Nanobody edits against a bacterial integrase

A tryptophan sits on a strand of the target, a bacterial integrase, among lysines and an arginine. The rest of the site is helical, combining an isoleucine and a leucine with threonines, glutamates and more arginines.

Target sequence: MKHKVKWTKRCEDGIKREVRVEITRGGLKWQFKRADEDRWDYDSQPTEEEWTTLEEILNLRARRGKGLTMQEAVRRQRRLG

Starting nanobody: DVQLVESGGGLVNPGGSLRLSCAASGRTSSIGSTGWFRQAPGKEREFVVAITWKDISMDAVSLEGRFTISRDNAKNTVYLQINSLRPEDTAVYYCASADSSRIFLSVYDEDYDYWGQGTLVTVSS

Predicted starting complex, target first:
């Protein structure tokens, strides 16, 4: 079972932003990369859209008997803010 | 209902590029996600890339970023750009779509409701 989720969003300014989330027992590790920047951002908080996207992807995995523990972990982290 | 028609397939040399189109007609306003799948001879159909109406996309990691998806809402068309083509990319490429009320984004073919007939891409070896 994979504990990593990733996606790309083309932002309104036309620049692509890649989002990666590693889901672990200790919490979530978010990583962000804009195509016009050199480095990965490990420090920013996810936006509400990014939280929603993660939960939607995990909902699909849960429908297949995968990722129930990941869904619970993500919901807990989102509530803690 | 939604109808999908792929186009743009053909014979290309290794290292070449190709752009496939997936034109949608019918109840296109309900489309939430469009994905590309491919099936090589003797193999199971596999996920390539998908995009949502919010321009959120995912691709198969094994394809190393050579496959890029985009959409043009004005033409109800989704494109698949294939770069650095290899003989192993030879396959029938299918586009598929799902209603926004049913799924958001999926790598699984069973989550898609409407399918095109496919377009053949052949990469010479």
């Amino acid at each position: 079972m994979k504990h990593k989720v990733k996606w790309t969003k083309r932002c309104e300014d036309g620049i692509k932003r890649e989002v990666r989330v590693e889901i672990t027992r200790g919490g979530l590790k978010w990583q962000f990369k804009r195509a016009d920047e050199d480095r990965w951002d490990y420090d920013s908080q996810p936006t509400e859209e990014e939280w929603t996207t993660l939960e939607e992807i995990l909902n699909l995995r849960a429908r297949r008997g995968k990722g129930l523990t990941m869904q619970e972990a993500v919901r807990r982290q989102r509530r803690l803010g | 209902d939604v109808q999908l028609v792929e186009s743009g397939g053909g014979l290309v040399n290794p290292g070449g590029s190709l752009r496939l189109s997936c034109a949608a007609s019918g109840r296109t306003s309900s489309i939430g996600s469009t994905g590309w799948f491919r099936q090589a001879p003797g193999k199971e159909r596999e996920f390539v890339v998908a995009i949502t109406w919010k321009d959120i996309s995912m691709d198969a990691v094994s394809l190393e970023g050579r496959f890029t998806i985009s959409r043009d809402n004005a033409k109800n068309t989704v494109y698949l750009q294939i770069n650095s083509l290899r003989p192993e990319d030879t396959a029938v490429y299918y586009c598929a779509s799902a209603d926004s009320s049913r799924i958001f984004l999926s790598v699984y073919d069973e989550d898609y409701d409407y399918w095109g007939q496919g377009t053949l891409v052949t990469v010479s070896s």

All structures and binding outcomes here are computed, and none has been measured. Residues are numbered sequentially along each chain, without an antibody numbering scheme. Each round edits the binder's parent sequence, meaning the best design so far, and is judged against it.

1. Q: In the binder's CDR3, Phe104 rests against target Glu56, and Glu110 lies along target Arg64 in a salt bridge. What does F104R/E110W do?
A: Predicted binding is weaker, and the parent sequence stays. The variant has no reliable modelled placement. Losing the aromatic contact or the charge pair could be responsible, but the edits cannot be separated.

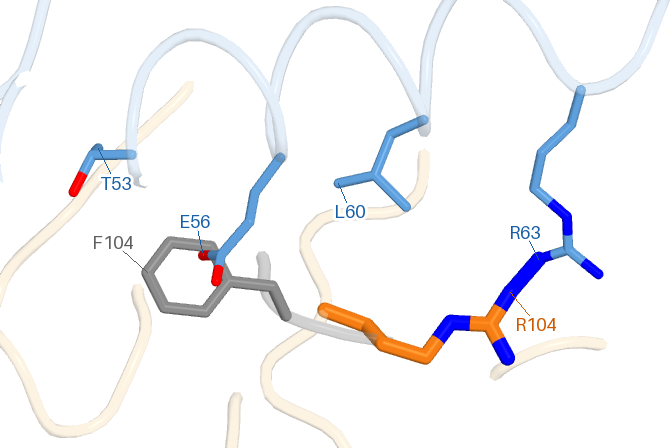
F104R near target Thr53, Glu56, Leu60 and Arg63, with the old side chain gray, the new one orange and target residues blue. Dashes in these pictures mark polar contacts in a single prediction; some don't hold up in repeat predictions, and the text doesn't count them.

2. Q: Binder Asp59 in CDR2 grazes target Lys6, and Arg102 in CDR3 grazes target Arg63. How does D59E/R102S fare?
A: It ranks worse and is dropped. Its position on the target is uncertain, and such faint original contacts do not explain the loss.

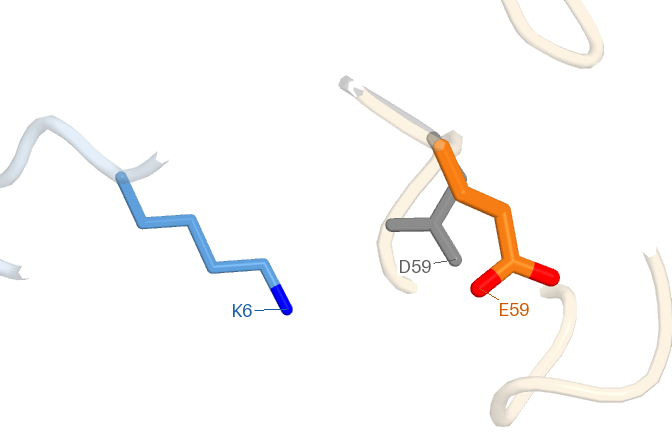
D59E beside target Lys6, with the variant laid onto the earlier design's pose.

3. Q: Binder Ser100 in CDR3 makes no lasting contact with the target. What follows from S100K?
A: The edit is predicted to be helpful and is kept. Lys100 makes no lasting contact either, and binder Asp55 loses its salt bridge to target Arg10. The contacts leave this gain unexplained.

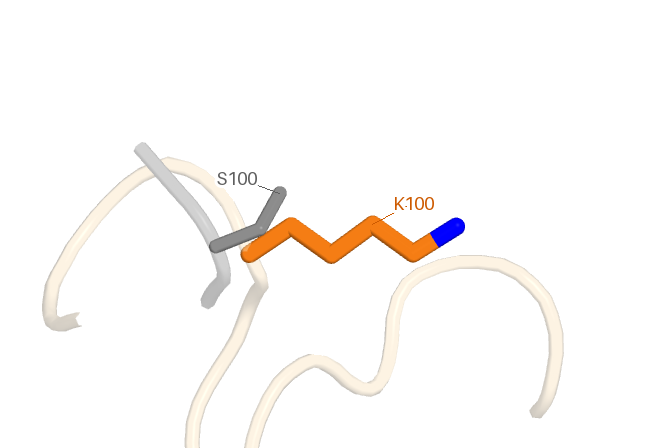
S100K, with no target residue close enough to draw.

4. Q: Binder Ser57 in CDR2 hydrogen-bonds to target Thr8, backbone to backbone. What is the effect of S57K?
A: It is predicted to weaken binding greatly and is discarded. No dependable binding arrangement emerges. Lysine has the same backbone groups, so its long, positive side chain probably suits this lysine-rich strand poorly.

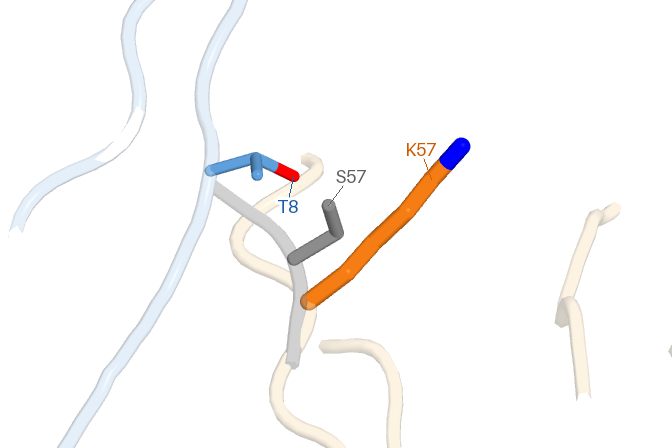
S57K next to target Thr8.

5. Q: Binder Leu105 in CDR3 only brushes the target's helical Ile57 and Leu60. How does L105F compare?
A: Predicted binding is much stronger, and the edit joins the parent sequence. Phe105 sits firmly against both residues, suggesting that the larger ring covers a hydrophobic patch that leucine scarcely reaches. Binder Ile56 shifts from target Thr53 to Glu49. The gain comes even though target Arg64 loses its packing with binder Glu110 and its salt bridge with Asp111.

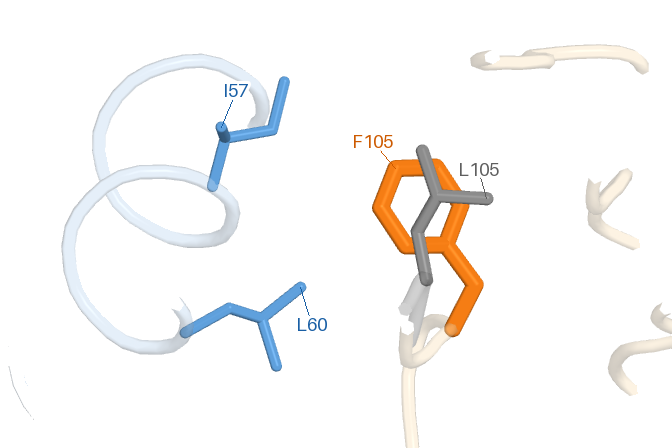
L105F with target Ile57 and Leu60.

6. Q: Binder Thr52 in CDR2 has no persistent partner on the target. What happens with T52N?
A: The design ranks better and is carried forward. Asn52 also lacks a partner, but binder Phe104 now meets target Thr53, while binder Ile56 leaves target Lys9. An indirect adjustment of the loops is possible, though the cause is unclear.

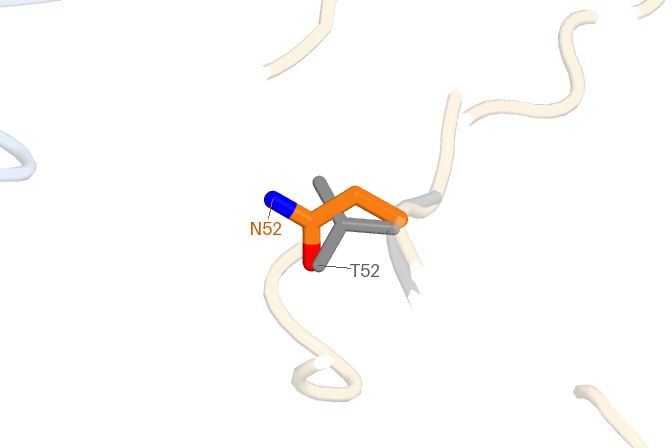
T52N, with no target residue near enough to show.

7. Q: Binder Tyr108 in CDR3 lies against target Leu60, Arg63 and Arg64 and hydrogen-bonds to the Leu60 backbone. What does Y108G do?
A: The modelled interface deteriorates sharply, so tyrosine stays. Gly108 merely skims Arg64, and binder Phe105 loses Leu60. The tyrosine ring probably both covers the helix and steadies its own loop, which flexible glycine cannot do.

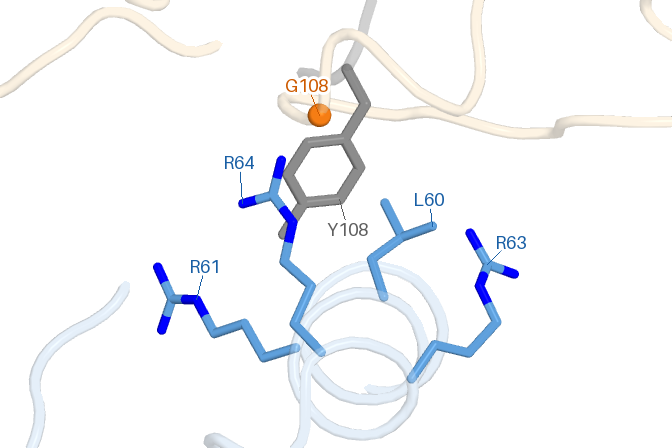
Y108G facing target Leu60, Arg61, Arg63 and Arg64.

8. Q: With binder Tyr108 still spanning target Leu60, Arg63 and Arg64, how does Y108L fare?
A: It is predicted to be harmful, though less so than glycine, and is rejected. Leu108 retains packing with Leu60 and Arg64 but loses Arg63 and the hydrogen bond. Binder Phe105 also slips off target Ile57 and Leu60. Hydrophobic bulk seems to replace only part of what tyrosine offers.

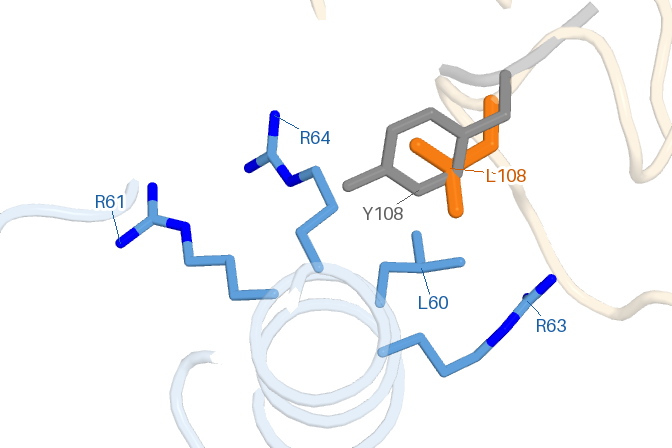
Y108L among target Leu60, Arg61, Arg63 and Arg64.

9. Q: Binder Glu110 forms a salt bridge with target Arg64. What comes of E110L?
A: Predicted binding is weaker, and glutamate is retained. Leu110 hardly reaches Arg64. Binder Ile56 regains target Thr53, but Phe105 loses the hydrophobic patch and Tyr108 its bond to the target Leu60 backbone. The charge pair may help hold CDR3 against the helix.

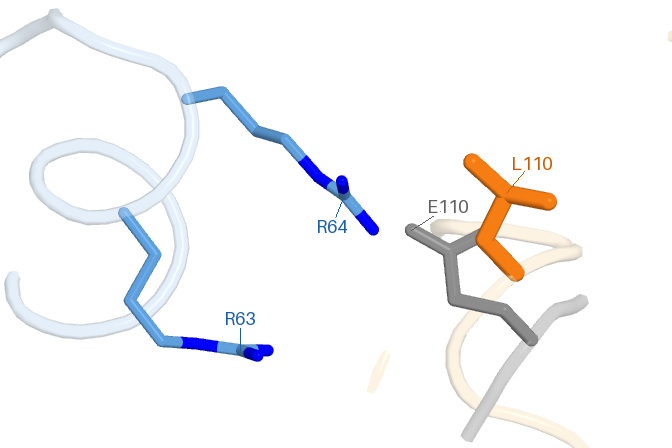
E110L near target Arg63 and Arg64.

10. Q: Binder Lys54 in CDR2 hydrogen-bonds through its backbone to target Lys9, while Glu110 pairs with target Arg64. What is the result of K54H/E110L?
A: The pair ranks worse and is set aside. His54 keeps the backbone bond, Leu110 only grazes Arg64, and binder Ser106 settles against target Leu60. The Phe105 and Tyr108 losses from round 9 recur, so E110L could account for the decline, with no evident rescue by histidine.

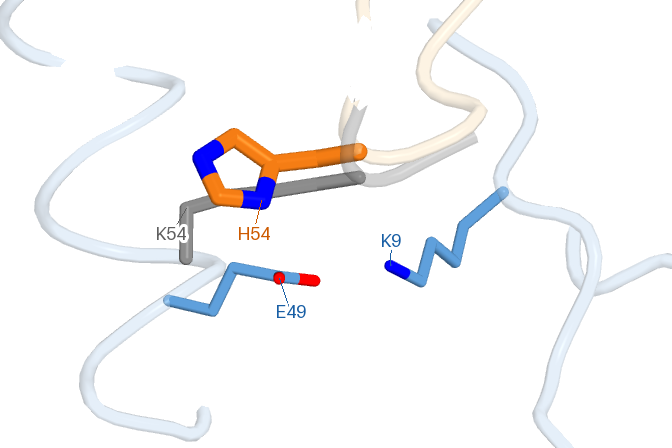
K54H with target Lys9 and Glu49.

11. Q: Binder Phe105 covers target Ile57 and Leu60. How does F105L perform in the current parent sequence?
A: It is predicted to weaken binding, so phenylalanine remains. Leu105 just brushes Leu60, and binder Tyr108 loses target Arg63 and its hydrogen bond. New CDR2 contacts, including binder Met58 with target Trp7 and binder Asp59 with target Lys6, do not compensate. As in round 5, the patch appears to favor the larger ring.

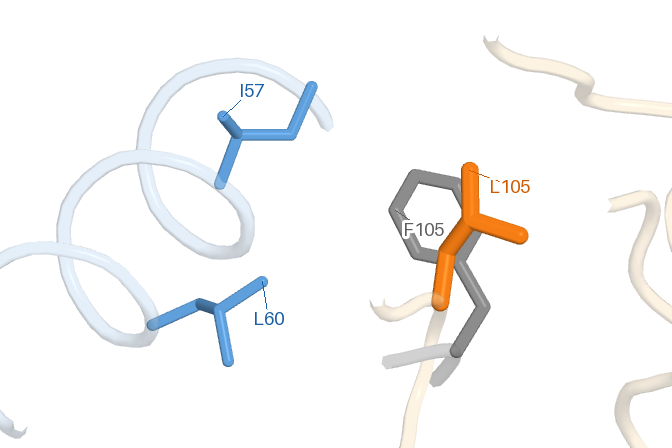
F105L beside target Ile57 and Leu60.

12. Q: Binder Asp55 in CDR2 lies against target Arg10, sharing a backbone hydrogen bond and, in the current model, a salt bridge. What does D55V do?
A: Predicted binding is far weaker, and the edit is dropped. The nanobody cannot be placed with confidence. Valine removes the negative charge beside a basic strand, and its branching may also disfavor the loop shape needed for backbone pairing.

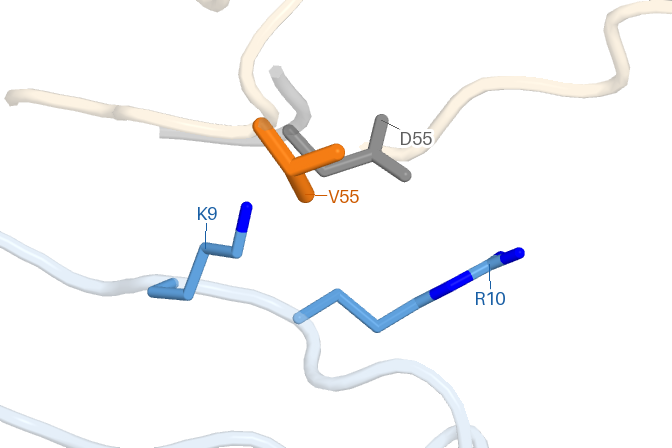
D55V near target Lys9 and Arg10, with the variant laid onto the earlier design's pose.

13. Q: Binder Asp55 and Ser57 pair with the backbones of target Arg10 and Thr8, respectively. How does D55W/S57K fare?
A: It ranks far worse and is not kept. No trustworthy arrangement is found. Both edits put bulk beside the strand, which plausibly disrupts pairing, but S57K alone was already very costly, so the tryptophan's share is unknown.

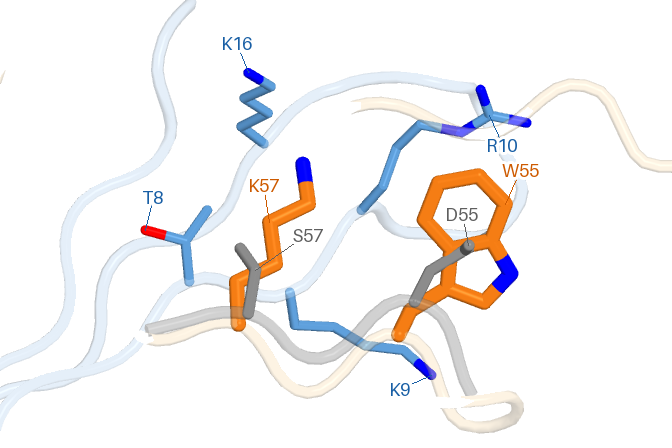
D55W/S57K by target Thr8, Lys9, Arg10 and Lys16, with the variant laid onto the earlier design's pose.

14. Q: Binder Ser106 in CDR3 makes glancing contact with target Leu60 and Arg63. What follows from S106N?
A: The modelled interface deteriorates markedly, and serine stays. Asn106 touches the same residues just as lightly, yet binder Phe105 loses target Ile57 and Leu60, and Tyr108 no longer rests against Leu60. A small residue here may let the flanking rings seat properly.

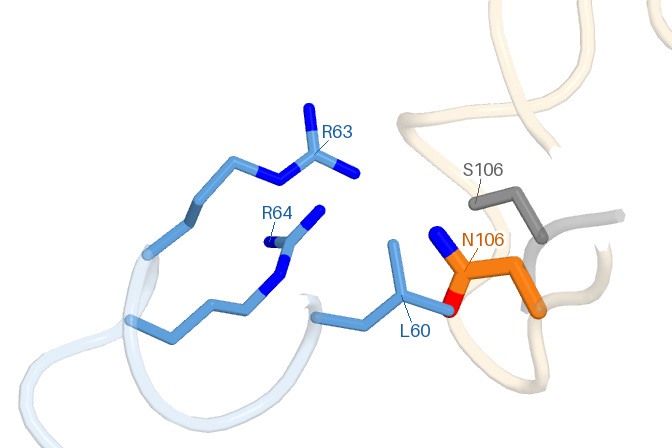
S106N near target Leu60, Arg63 and Arg64.

15. Q: In CDR2, the backbone of binder Lys54 bonds to target Lys9, and Met58 leans against target Ile57. What is the effect of K54S/M58Y?
A: The pair is predicted to strengthen binding, and both edits are adopted. Ser54 keeps the backbone bond and adds hydrogen bonds to target Lys9 and Glu49. Tyr58 keeps the Ile57 contact and hydrogen-bonds to target Arg61. Binder Ser57 gains a bond to the target Thr8 backbone, and binder Tyr108 gains one to target Arg64, which loses its salt bridge with Glu110. Both new hydroxyls may contribute, so neither edit earns sole credit.

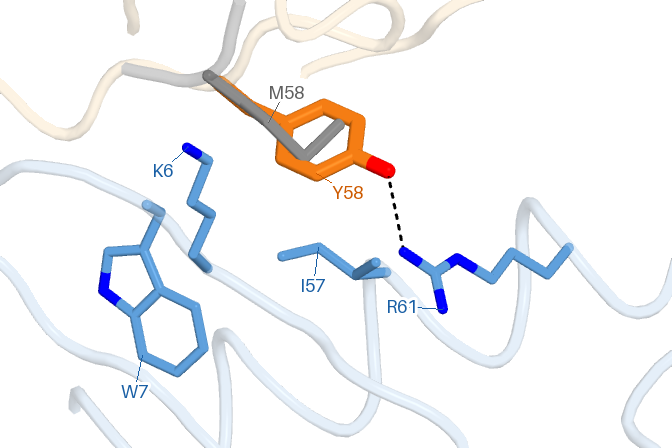
M58Y with target Lys6, Trp7, Ile57 and Arg61.

16. Q: Binder Asp111 in CDR3 forms a salt bridge with target Arg63. What happens with D111W?
A: It is predicted to be very harmful and is rejected. Trp111 finds no steady partner, and binder Ser54 and Tyr58 lose their newly added hydrogen bonds. Binder Phe104 gains target Ile57 and Leu60, which is not enough. Losing the charge pair, or adding bulk, apparently shifts the whole interface.

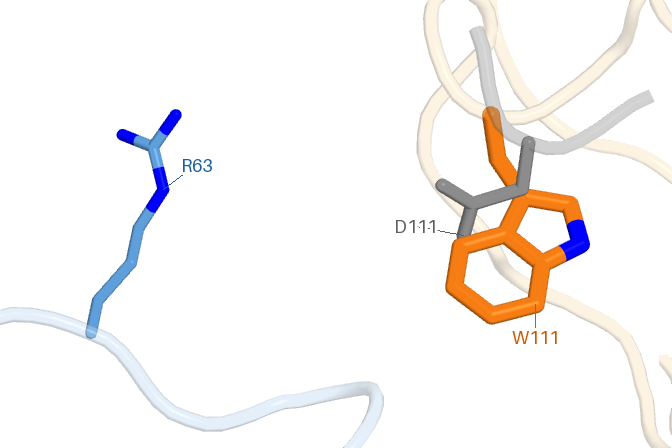
D111W beside target Arg63.

17. Q: Binder Ile56 in CDR2 nestles against target Trp7 and Glu49, and Glu110 now pairs with target Arg63. How does I56Q/E110Y compare?
A: Predicted binding is much weaker, and the parent sequence stands. Gln56 contacts target Lys9, Glu49 and Thr53, hydrogen-bonding to the last, but leaves Trp7. Tyr110 only skims Arg63, and binder Ser57 and Tyr108 lose the bonds gained in round 15. Giving up either the hydrophobic contact or the salt bridge could explain the drop.

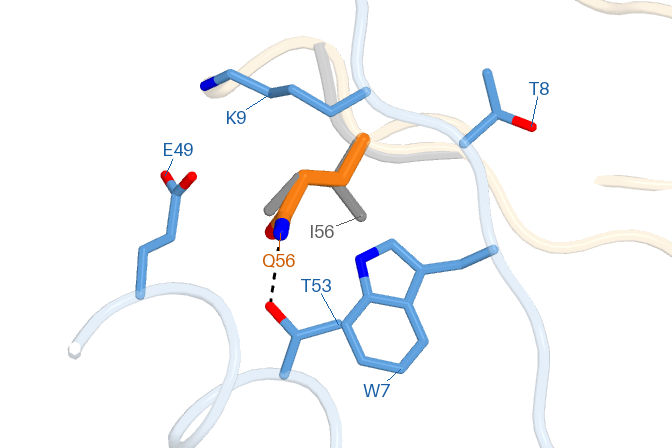
I56Q among target Trp7, Thr8, Lys9, Glu49 and Thr53.

18. Q: Binder Tyr58 rests against target Ile57 and hydrogen-bonds to target Arg61. What does Y58S do?
A: It ranks far worse, and tyrosine is retained. Ser58 instead touches target Trp7 and bonds to the target Lys6 backbone, while binder Asp59 and Val61 also engage Lys6. On the helix, binder Phe105 loses Leu60, and Tyr108 loses Arg63 and its bond to Leu60. Serine seems too short to reach the helix as methionine and tyrosine do.

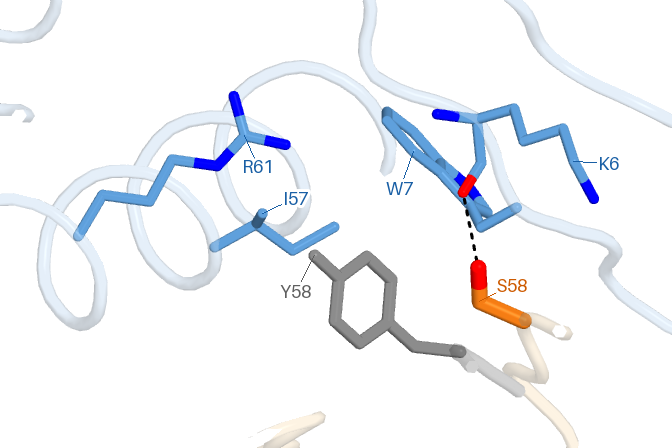
Y58S with target Lys6, Trp7, Ile57 and Arg61.

The best design overall comes from round 15 and carries T52N/K54S/M58Y/S100K/L105F. Its predicted binding is far stronger than that of the starting nanobody, and its interface is modelled with confidence.

Final nanobody: DVQLVESGGGLVNPGGSLRLSCAASGRTSSIGSTGWFRQAPGKEREFVVAINWSDISYDAVSLEGRFTISRDNAKNTVYLQINSLRPEDTAVYYCASADKSRIFFSVYDEDYDYWGQGTLVTVSS

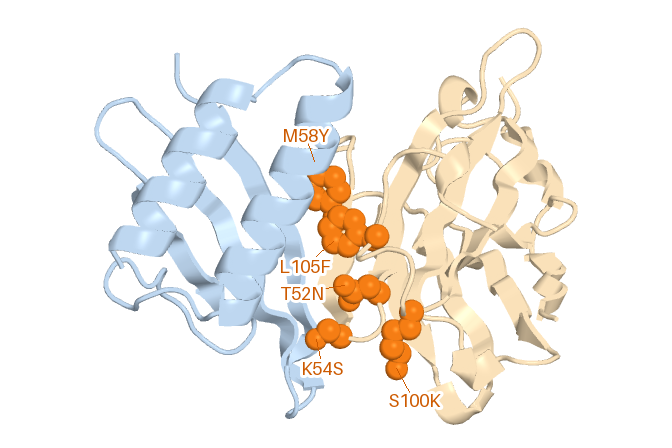
The whole final complex, with the target pale blue, the binder pale orange and side chains that differ from the start as orange spheres.

Along the target's strand, the predictions favor backbone pairing with Arg10 and Thr8, supplied by an aspartate at binder position 55 and a small serine at 57. Valine at 55 and lysine at 57 are best avoided. Binder Ile56 provides hydrophobic contact with target Trp7, and Ser54 bonds to target Lys9 and Glu49, although neither position was edited alone.

On the helical side, the predictions favor aromatic rings: binder Phe105 over target Ile57 and Leu60, Tyr108 across target Leu60, Arg63 and Arg64, and Tyr58 between target Ile57 and Arg61. Binder Phe104 adds contact with target Thr53 and Glu56. Acidic side chains at binder positions 110 and 111 suit the target's arginines, with both finally pairing to Arg63. Asn52 and Lys100 in the binder are also favored, for reasons the contacts do not reveal. The predictions argue against shrinking the rings at 58, 105 or 108, enlarging Ser106, or trading the acidic residues for hydrophobic ones.